# A minibinder on the strand surface of a bacterial cupin

The binder covered a largely nonpolar surface of its target, a bacterial cupin, where neighbouring strands presented aromatic and aliphatic side chains beside the amino terminus.

Target sequence: MEVGFTTTGAGDHTALYQGLPGGVCPCPHYGYVFKGTIRCRYPGQDVADEVARTGDVYYFEPGHVLIYEEETEALELNPAEQLNVLMDHVESVARRASG

Starting minibinder, 63 residues: VRKRKERMRVRVRNLEIEIDYDEEEGTYAIEIINLDTGESVVQDDLDEEEAMGGVLLAVAMLN

Folding the sequences together gives this model.
Amino acid sequence: MEVGFTTTGAGDHTALYQGLPGGVCPCPHYGYVFKGTIRCRYPGQDVADEVARTGDVYYFEPGHVLIYEEETEALELNPAEQLNVLMDHVESVARRASG
Amino acid sequence: VRKRKERMRVRVRNLEIEIDYDEEEGTYAIEIINLDTGESVVQDDLDEEEAMGGVLLAVAMLN
């Protein structure tokens, strides 16, 4: 189990998932929004967007991309093995973006 | 012979969240306390998903 309490600025994180299978996050996310708004989109699936706002508990299934519609403060809990796959990818993208 | 527990303690705004993993039993115990009100939620004998869900529901209830 991994526990994160973070503040994330507004932004569309769709590009972050490029290079992963299907261009989406493979990790489920369990969380609670203290302040803000997160839109969870499931590209390529006939499924409506999910929106978590201040005071919401959320569960975002694998196969999503996240859009932070405003600065968001959230507590998030994740299975460690699945999160490591995502975090390895994010680190790889950051290195390429830096040059 | 004493059993070792691994403990994670996180302060989140006015909440203190404690998550303990019992390696021998393979189970979690959780405690969430609102430090402003003194209200708390305590649960034990949880698997990983139950512990994650329990923390979030307690936070939603106590915040």

On the target, Y30, G31, Y32, V57 and L77 lay beneath the binder's helix. Target M1 and V3 met its strands, while F5, F34 and E73 met the end of its first strand and the following loop. Substitutions were made in the binder, and each round was compared with the parent, the best design up to that point. All structures and binding effects were computed, not measured, and may be mistaken.

## The helix and the first two strands

In round 1, L15K, I17L, E48D and L56A together appeared highly detrimental to predicted binding. Binder L56 had rested on target Y30, G31, V57 and L77, and binder E48 had hydrogen-bonded to the backbone of target M1; the two strand residues had only grazed the surface. Shortening both helix side chains may have removed support, but the variant could not be placed reliably, and no single cause emerged.

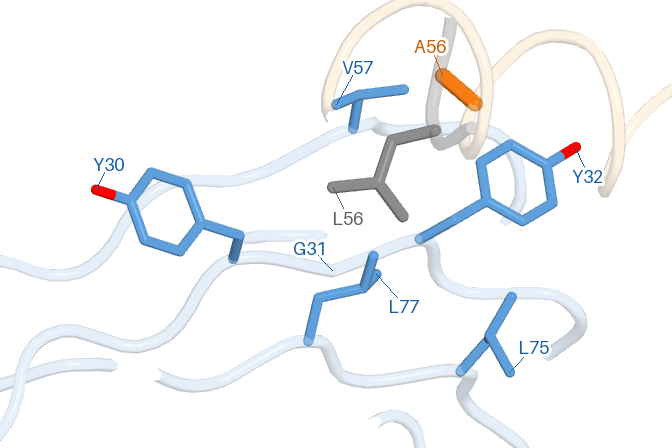
Binder L56A near target Y30, G31, V57 and L77, with the old side chain gray, the new one orange and target residues blue. These views use one predicted model apiece and draw its polar contacts as dashes; a bond that most other predictions lack is treated as absent in the text.

With M8H in round 2, the binder's modelled hold on the target was essentially unchanged. On the first strand, histidine kept methionine's contact with target V3 and added a hydrogen bond to the backbone of target M1. Such a bond may only repay the cost of taking polar groups out of water. The starting design remained the parent.

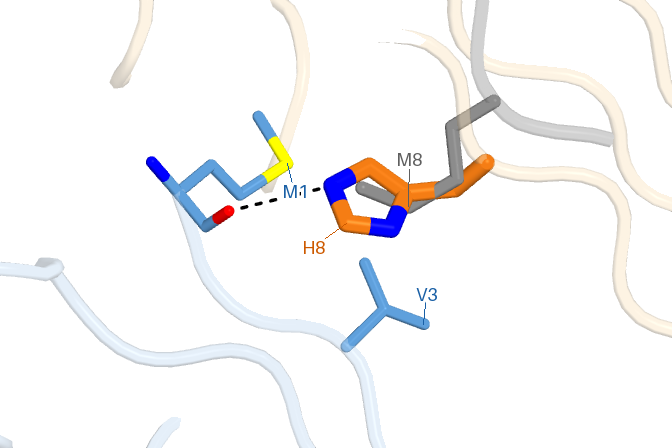
Binder M8H beside target M1 and V3.

Round 3 combined R13W, E49F, M52W and V59F, and the predicted verdict was a large loss. Binder R13 had formed a salt bridge with target E73, which tryptophan could not replace, and the flexible binder M52 had fitted among target M1, Y30, L77 and N78. The aromatic rings may have crowded the interface, though there was no trustworthy pose to confirm it. None was kept.

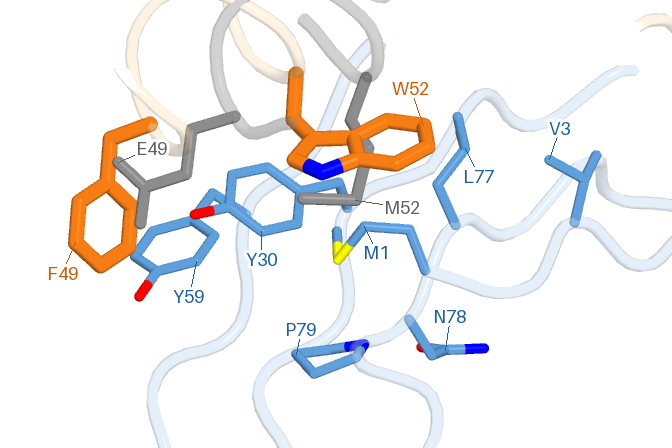
Binder M52W and E49F near target M1, Y30, L77 and N78.

Under M8H, V12I, G53L and L56A in round 4, computed binding improved. On the helix, A56 touched only target G31, giving up leucine's wider reach, but the new L53 covered target Y30, and binder L57 and V59 reached target V57 and L75, respectively. On the first strand, I12 added target L75 to valine's contacts with F5 and F34, while binder H8 bonded to the target M1 backbone and left V3.

A small residue facing the target's glycine may have let neighbouring helix residues settle against the surface. Yet L56A had also been part of the loss in round 1, so the credit belonged to the combination, which became the parent.

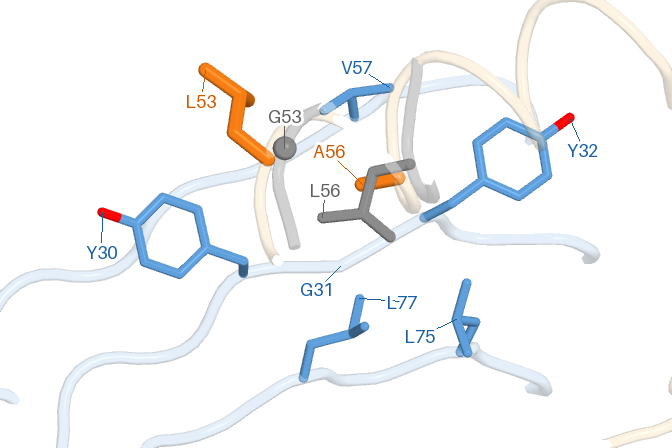
Binder L56A and G53L over target Y30, G31, V57 and L77.

## Around target F5, F34 and E73

For round 5, the model suggested that L15F left affinity higher than before. Leucine on the binder's second strand had scarcely reached target F34, whereas phenylalanine lay against it, plausibly because a broad ring could span the gap. Binder I12, R13 and I19 gained contacts with target G4, F5 and V3, respectively, although binder N63 lost touch with F34. This substitution was carried forward.

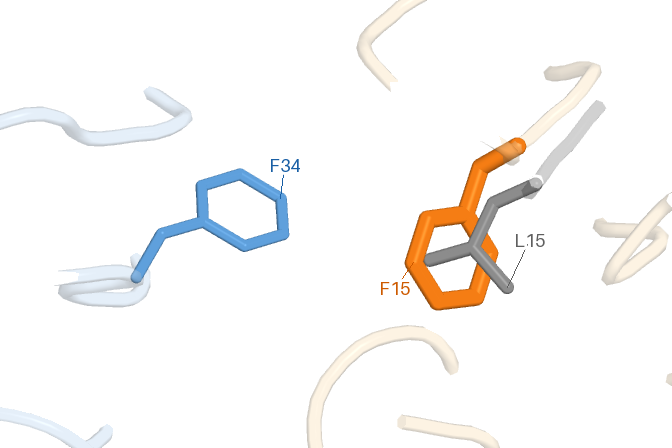
Binder L15F beside target F34.

Round 6, with I12R, R13V, I19L and L53M, was best thought of as a severe downgrade to predicted binding. Binder I12 had nestled against target G4, F5 and F34, an unpromising place for a charge, and valine at 13 could not pair with target E73. Either change might have explained the lack of a credible complex, but the milder substitutions facing target M1, V3 and Y30 could not be cleared. The parent stood.

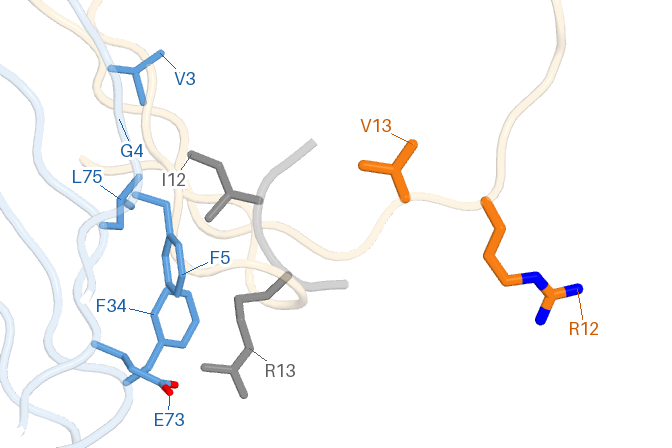
Binder I12R and R13V, laid onto the parent's pose, near target G4, F5, F34 and E73.

In round 7, R13K, E16L and M61E appeared beneficial to modelled binding. Like arginine, K13 in the binder's loop lay along target F5 and F34 and formed a salt bridge with E73. Binder positions 16, on the second strand, and 61, on the helix, had no lasting target contact before or after. Binder H8 regained target V3, but the contacts did little to explain the gain. All three substitutions entered the parent.

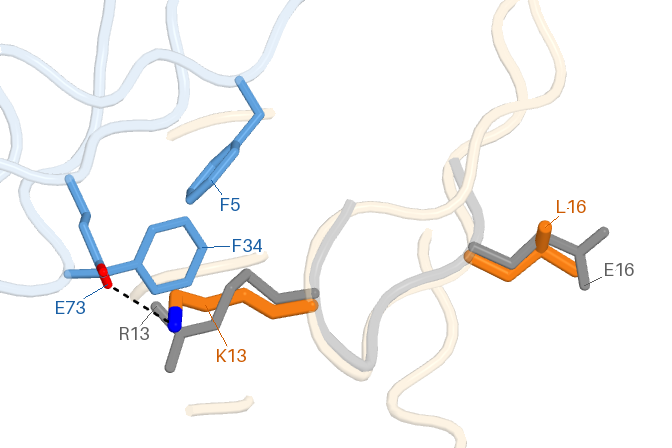
Binder R13K and E16L, with target F5, F34 and E73.

## The helix face and the binder's loops

With K13V, E49F, A56F and N63V in round 8, the predicted hold loosened sharply, and no dependable pose was found. The valines could supply neither the salt bridge to target E73 nor the hydrogen bond from binder N63 to target Y32. Binder E49 had leaned on target Y30, and a ring at 56 probably needed more room than alanine had occupied over target G31. The set was discarded.

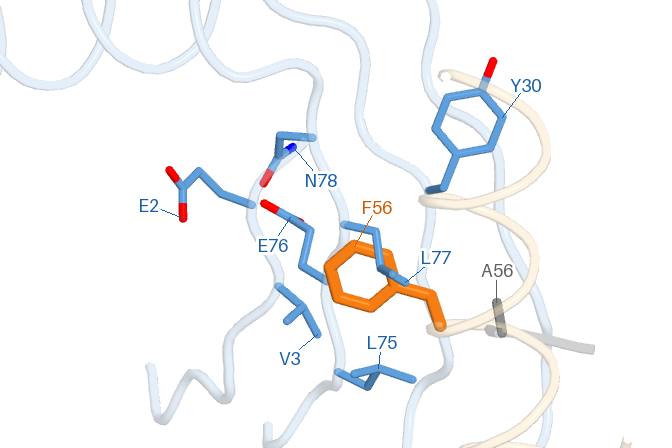
Binder A56F, laid onto the parent's pose, near target Y30, L75 and L77.

Under Y28F, E48K, M52R and A60R in round 9, expected binding was greatly impaired. Binder Y28, E48 and M52 had gathered around target M1, with M52 also reaching target Y30, L77, N78 and P79; binder A60 had touched target Y32. Long cationic side chains plausibly suited these mostly nonpolar sites poorly, although the variant's placement was too uncertain to tell. The parent was retained.

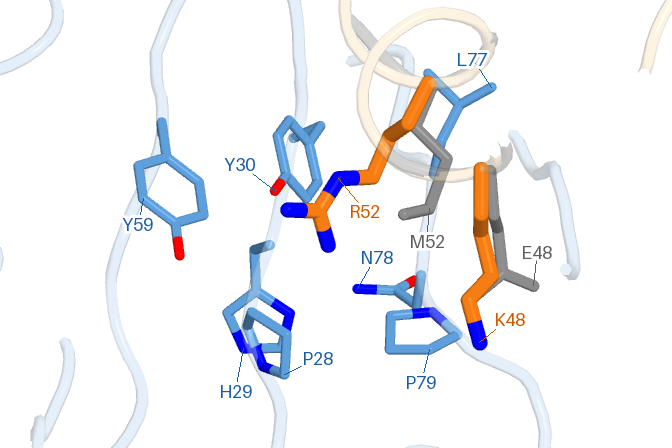
Binder M52R and E48K, laid onto the parent's pose, near target Y30, L77, N78 and P79.

In round 10, the model suggested that H8W, A56S and V59Y left affinity far lower. Binder W8 touched target M1 but lost histidine's hydrogen bond and its contacts with target E2 and V3. Binder S56 gained a bond to the target G31 backbone, and binder Y59 kept valine's partners, Y32, F34 and L75. Binder F15 and I19 parted from target F34 and V3, so the added bulk may have disturbed packing elsewhere. Nothing was carried forward.

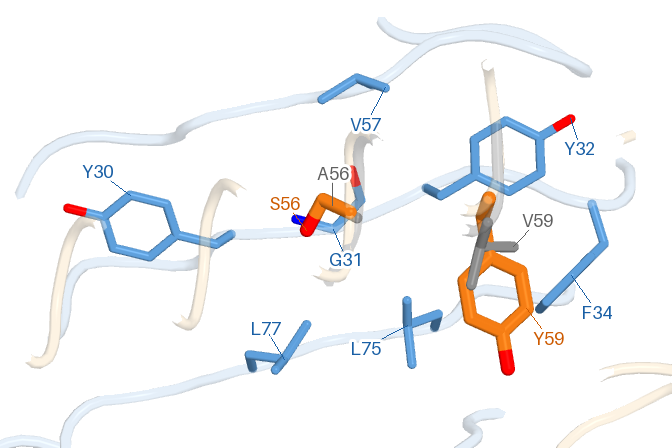
Binder A56S and V59Y over target G31, Y32, F34 and L75.

D47S, in round 11, amounted to a neutral substitution for predicted binding. Neither aspartate nor serine in this binder loop engaged the target steadily, so the charge seemed dispensable. The parent kept D47.

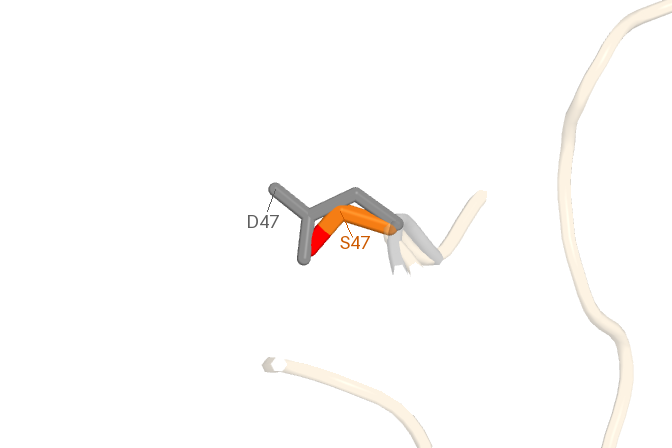
Binder D47S, with no target residue near enough to be drawn.

In round 12, E6F, E49Y and A60M appeared strongly detrimental to computed binding. Binder E6 had hydrogen-bonded from its loop to the target M1 backbone, whereas phenylalanine merely brushed that residue. Binder Y49 stayed on target Y30, while binder M60 kept target Y32 and, along with binder A56, reached target V57. The extra contacts did not rescue the variant, and it was dropped.

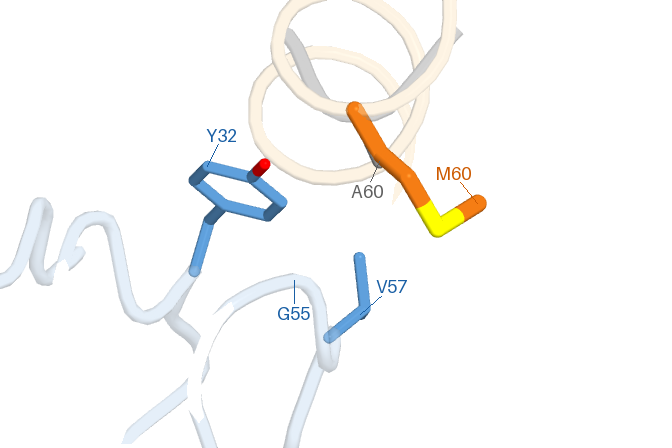
Binder A60M near target Y32, G55 and V57.

With E6L, N14Q and E39R in round 13, the modelled hold was about the same, and the parent stayed. Leucine at 6 gave up the bond to target M1; binder positions 14, in a loop, and 39, on the fourth strand, remained without stable target partners. That bond therefore seemed expendable, which suggested that the loss in round 12 had come from one or more of the bulky newcomers.

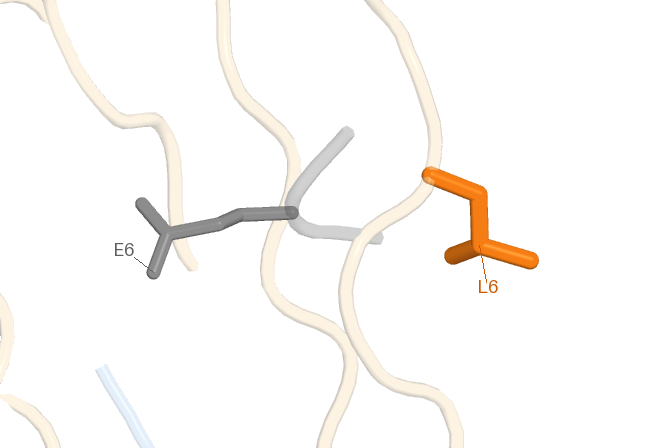
Binder E6L, with the parent laid onto the new pose and no target residue near enough to be drawn.

## The binder's strands and the target's amino-terminal segment

Round 14 tested I17Y alone, and the computed verdict was a heavy loss. Tyrosine on the second strand pressed against target L75, which isoleucine had only skimmed, and binder A56 gained target V57. However, binder I12 lost target G4 and F34, and binder H8 lost target V3. The larger ring seemed to make its contact at the expense of the first strand, and I17 was retained.

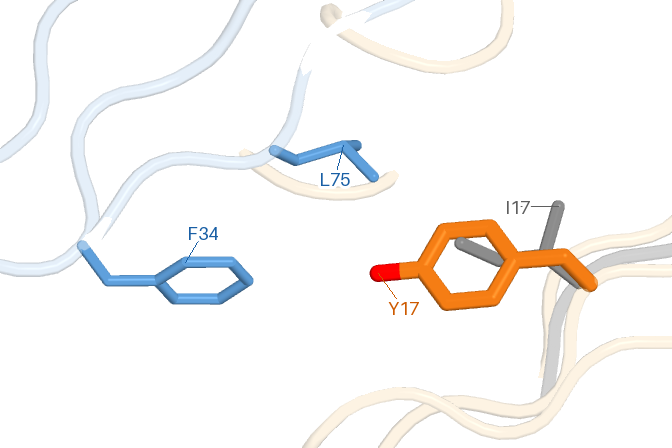
Binder I17Y beside target F34 and L75.

Under I12L in round 15, predicted binding was severely impaired. Leucine still met target F5 and F34 but no longer G4; binder H8 again lost target V3, while binder N63 regained target F34. Because the two side chains are isomers, shape was the likely cause: isoleucine branches next to the backbone, which favors strands and may have fitted this site more closely. The parent kept I12.

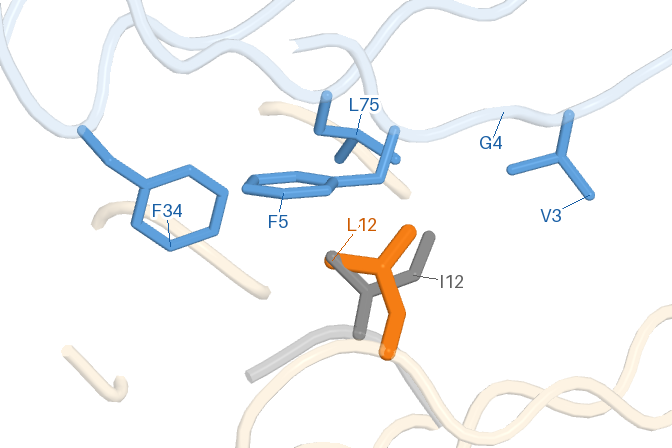
Binder I12L among target V3, G4, F5 and F34.

For round 16, the model suggested that I19E left affinity lower than before. Glutamate on the second strand kept target M1 but lost V3. Binder H8 lost both V3 and its bond to M1, and binder I12 left target G4. New contacts, from binder I17 to target V3 and from binder Y28 to the M1 backbone, did not compensate. A carboxylate was probably ill suited to these nonpolar neighbours, and it was not adopted.

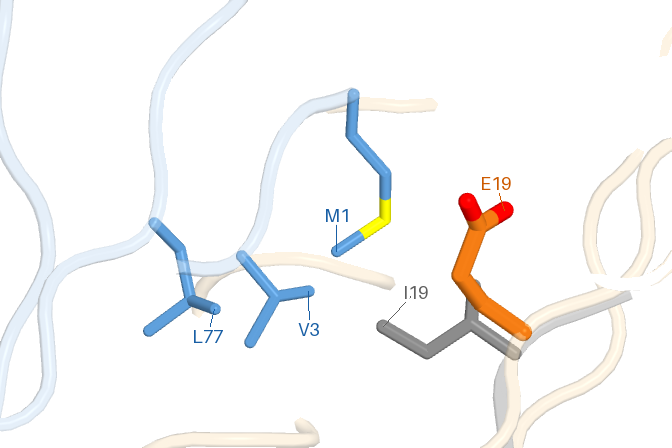
Binder I19E near target M1, V3 and L77.

## Across the sheet, from target F34 to M1

Round 17, with R4Y, I12V, K13L and A56L, amounted to a major downgrade in expected binding. Binder position 4 stayed off the interface, V12 lost target G4, and L13 lost the salt bridge to target E73. Binder L56 spread over target Y30, G31, Y32, V57, L75 and L77, and binder E49 gained a hydrogen bond to Y30, but binder I19, L57 and V59 lost target V3, V57 and L75, respectively. Leucine may have propped the helix away, though its effect was not isolated. The parent was unchanged.

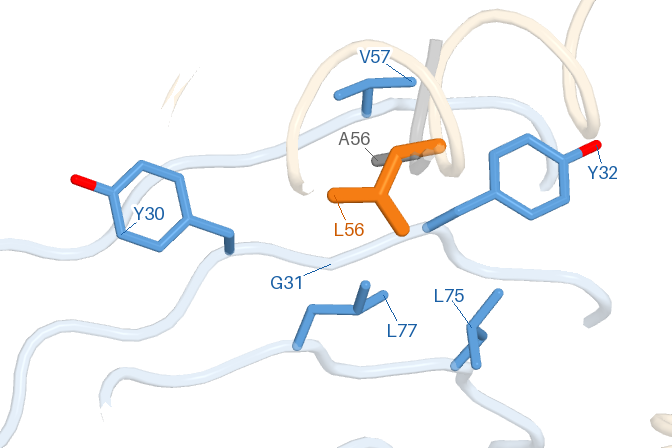
Binder A56L over target Y30, G31, Y32, V57, L75 and L77.

With Y28I in round 18, the predicted hold loosened. Tyrosine on the binder's third strand had lain against target M1, which the shorter isoleucine hardly reached. Binder H8 lost its hydrogen bond to the M1 backbone, while binder Y21 gained one. The ring probably helped to seat the target's terminus, and Y28 was kept.

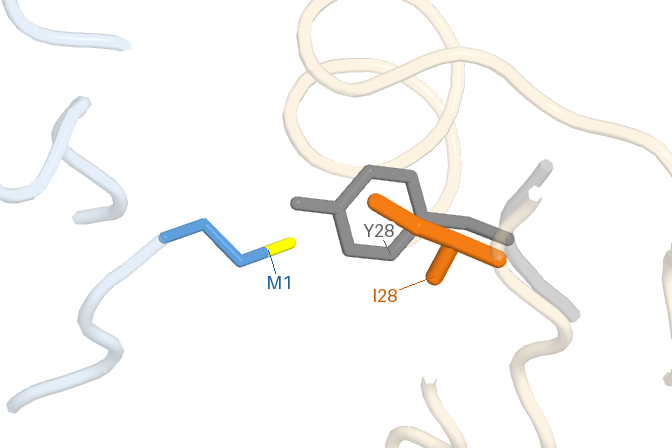
Binder Y28I beside target M1.

## The whole interface

The best design was the one formed in round 7, carrying M8H, V12I, R13K, L15F, E16L, G53L, L56A and M61E. It was predicted to bind far better than the starting design, and its interface was modelled with confidence.

Final sequence: VRKRKERHRVRIKNFLIEIDYDEEEGTYAIEIINLDTGESVVQDDLDEEEAMLGVALAVAELN

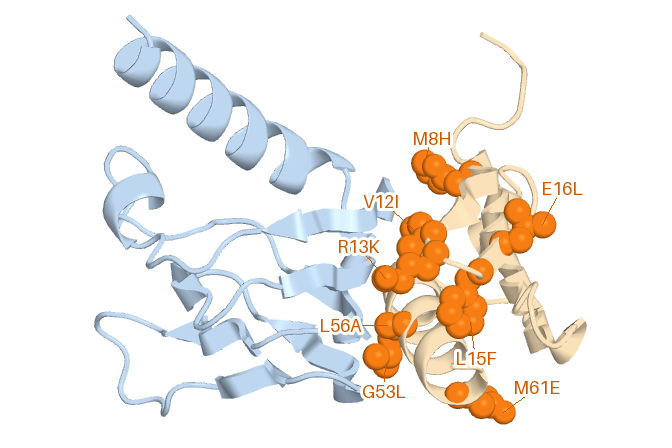
The final complex, with the target pale blue, the binder pale orange and side chains that differ from the start as orange spheres.

The predictions favored a binder that enclosed the target's amino terminus, with an aromatic ring at binder position 28 and a nonpolar side chain at 19, accompanied by M52 and by hydrogen bonds from H8 and E48 to the target backbone. Around target F5 and F34, single substitutions supported isoleucine at binder position 12 and phenylalanine at 15. Every parent also had a long cationic residue at 13 paired with target E73, although its removal was never tested alone.

On the helix, the favored combination placed alanine at 56 over target G31, leucines at 53 and 57 against target Y30 and V57, and compact residues at 59 and 60 by target Y32, to which binder N63 hydrogen-bonded. The predictions disfavored leucine at 12, tyrosine at 17, glutamate at 19 and isoleucine at 28, as well as, on the evidence of grouped substitutions only, added bulk or positive charge at 52, 56, 59 and 60. A new contact was of little predicted value when it displaced those of its neighbours.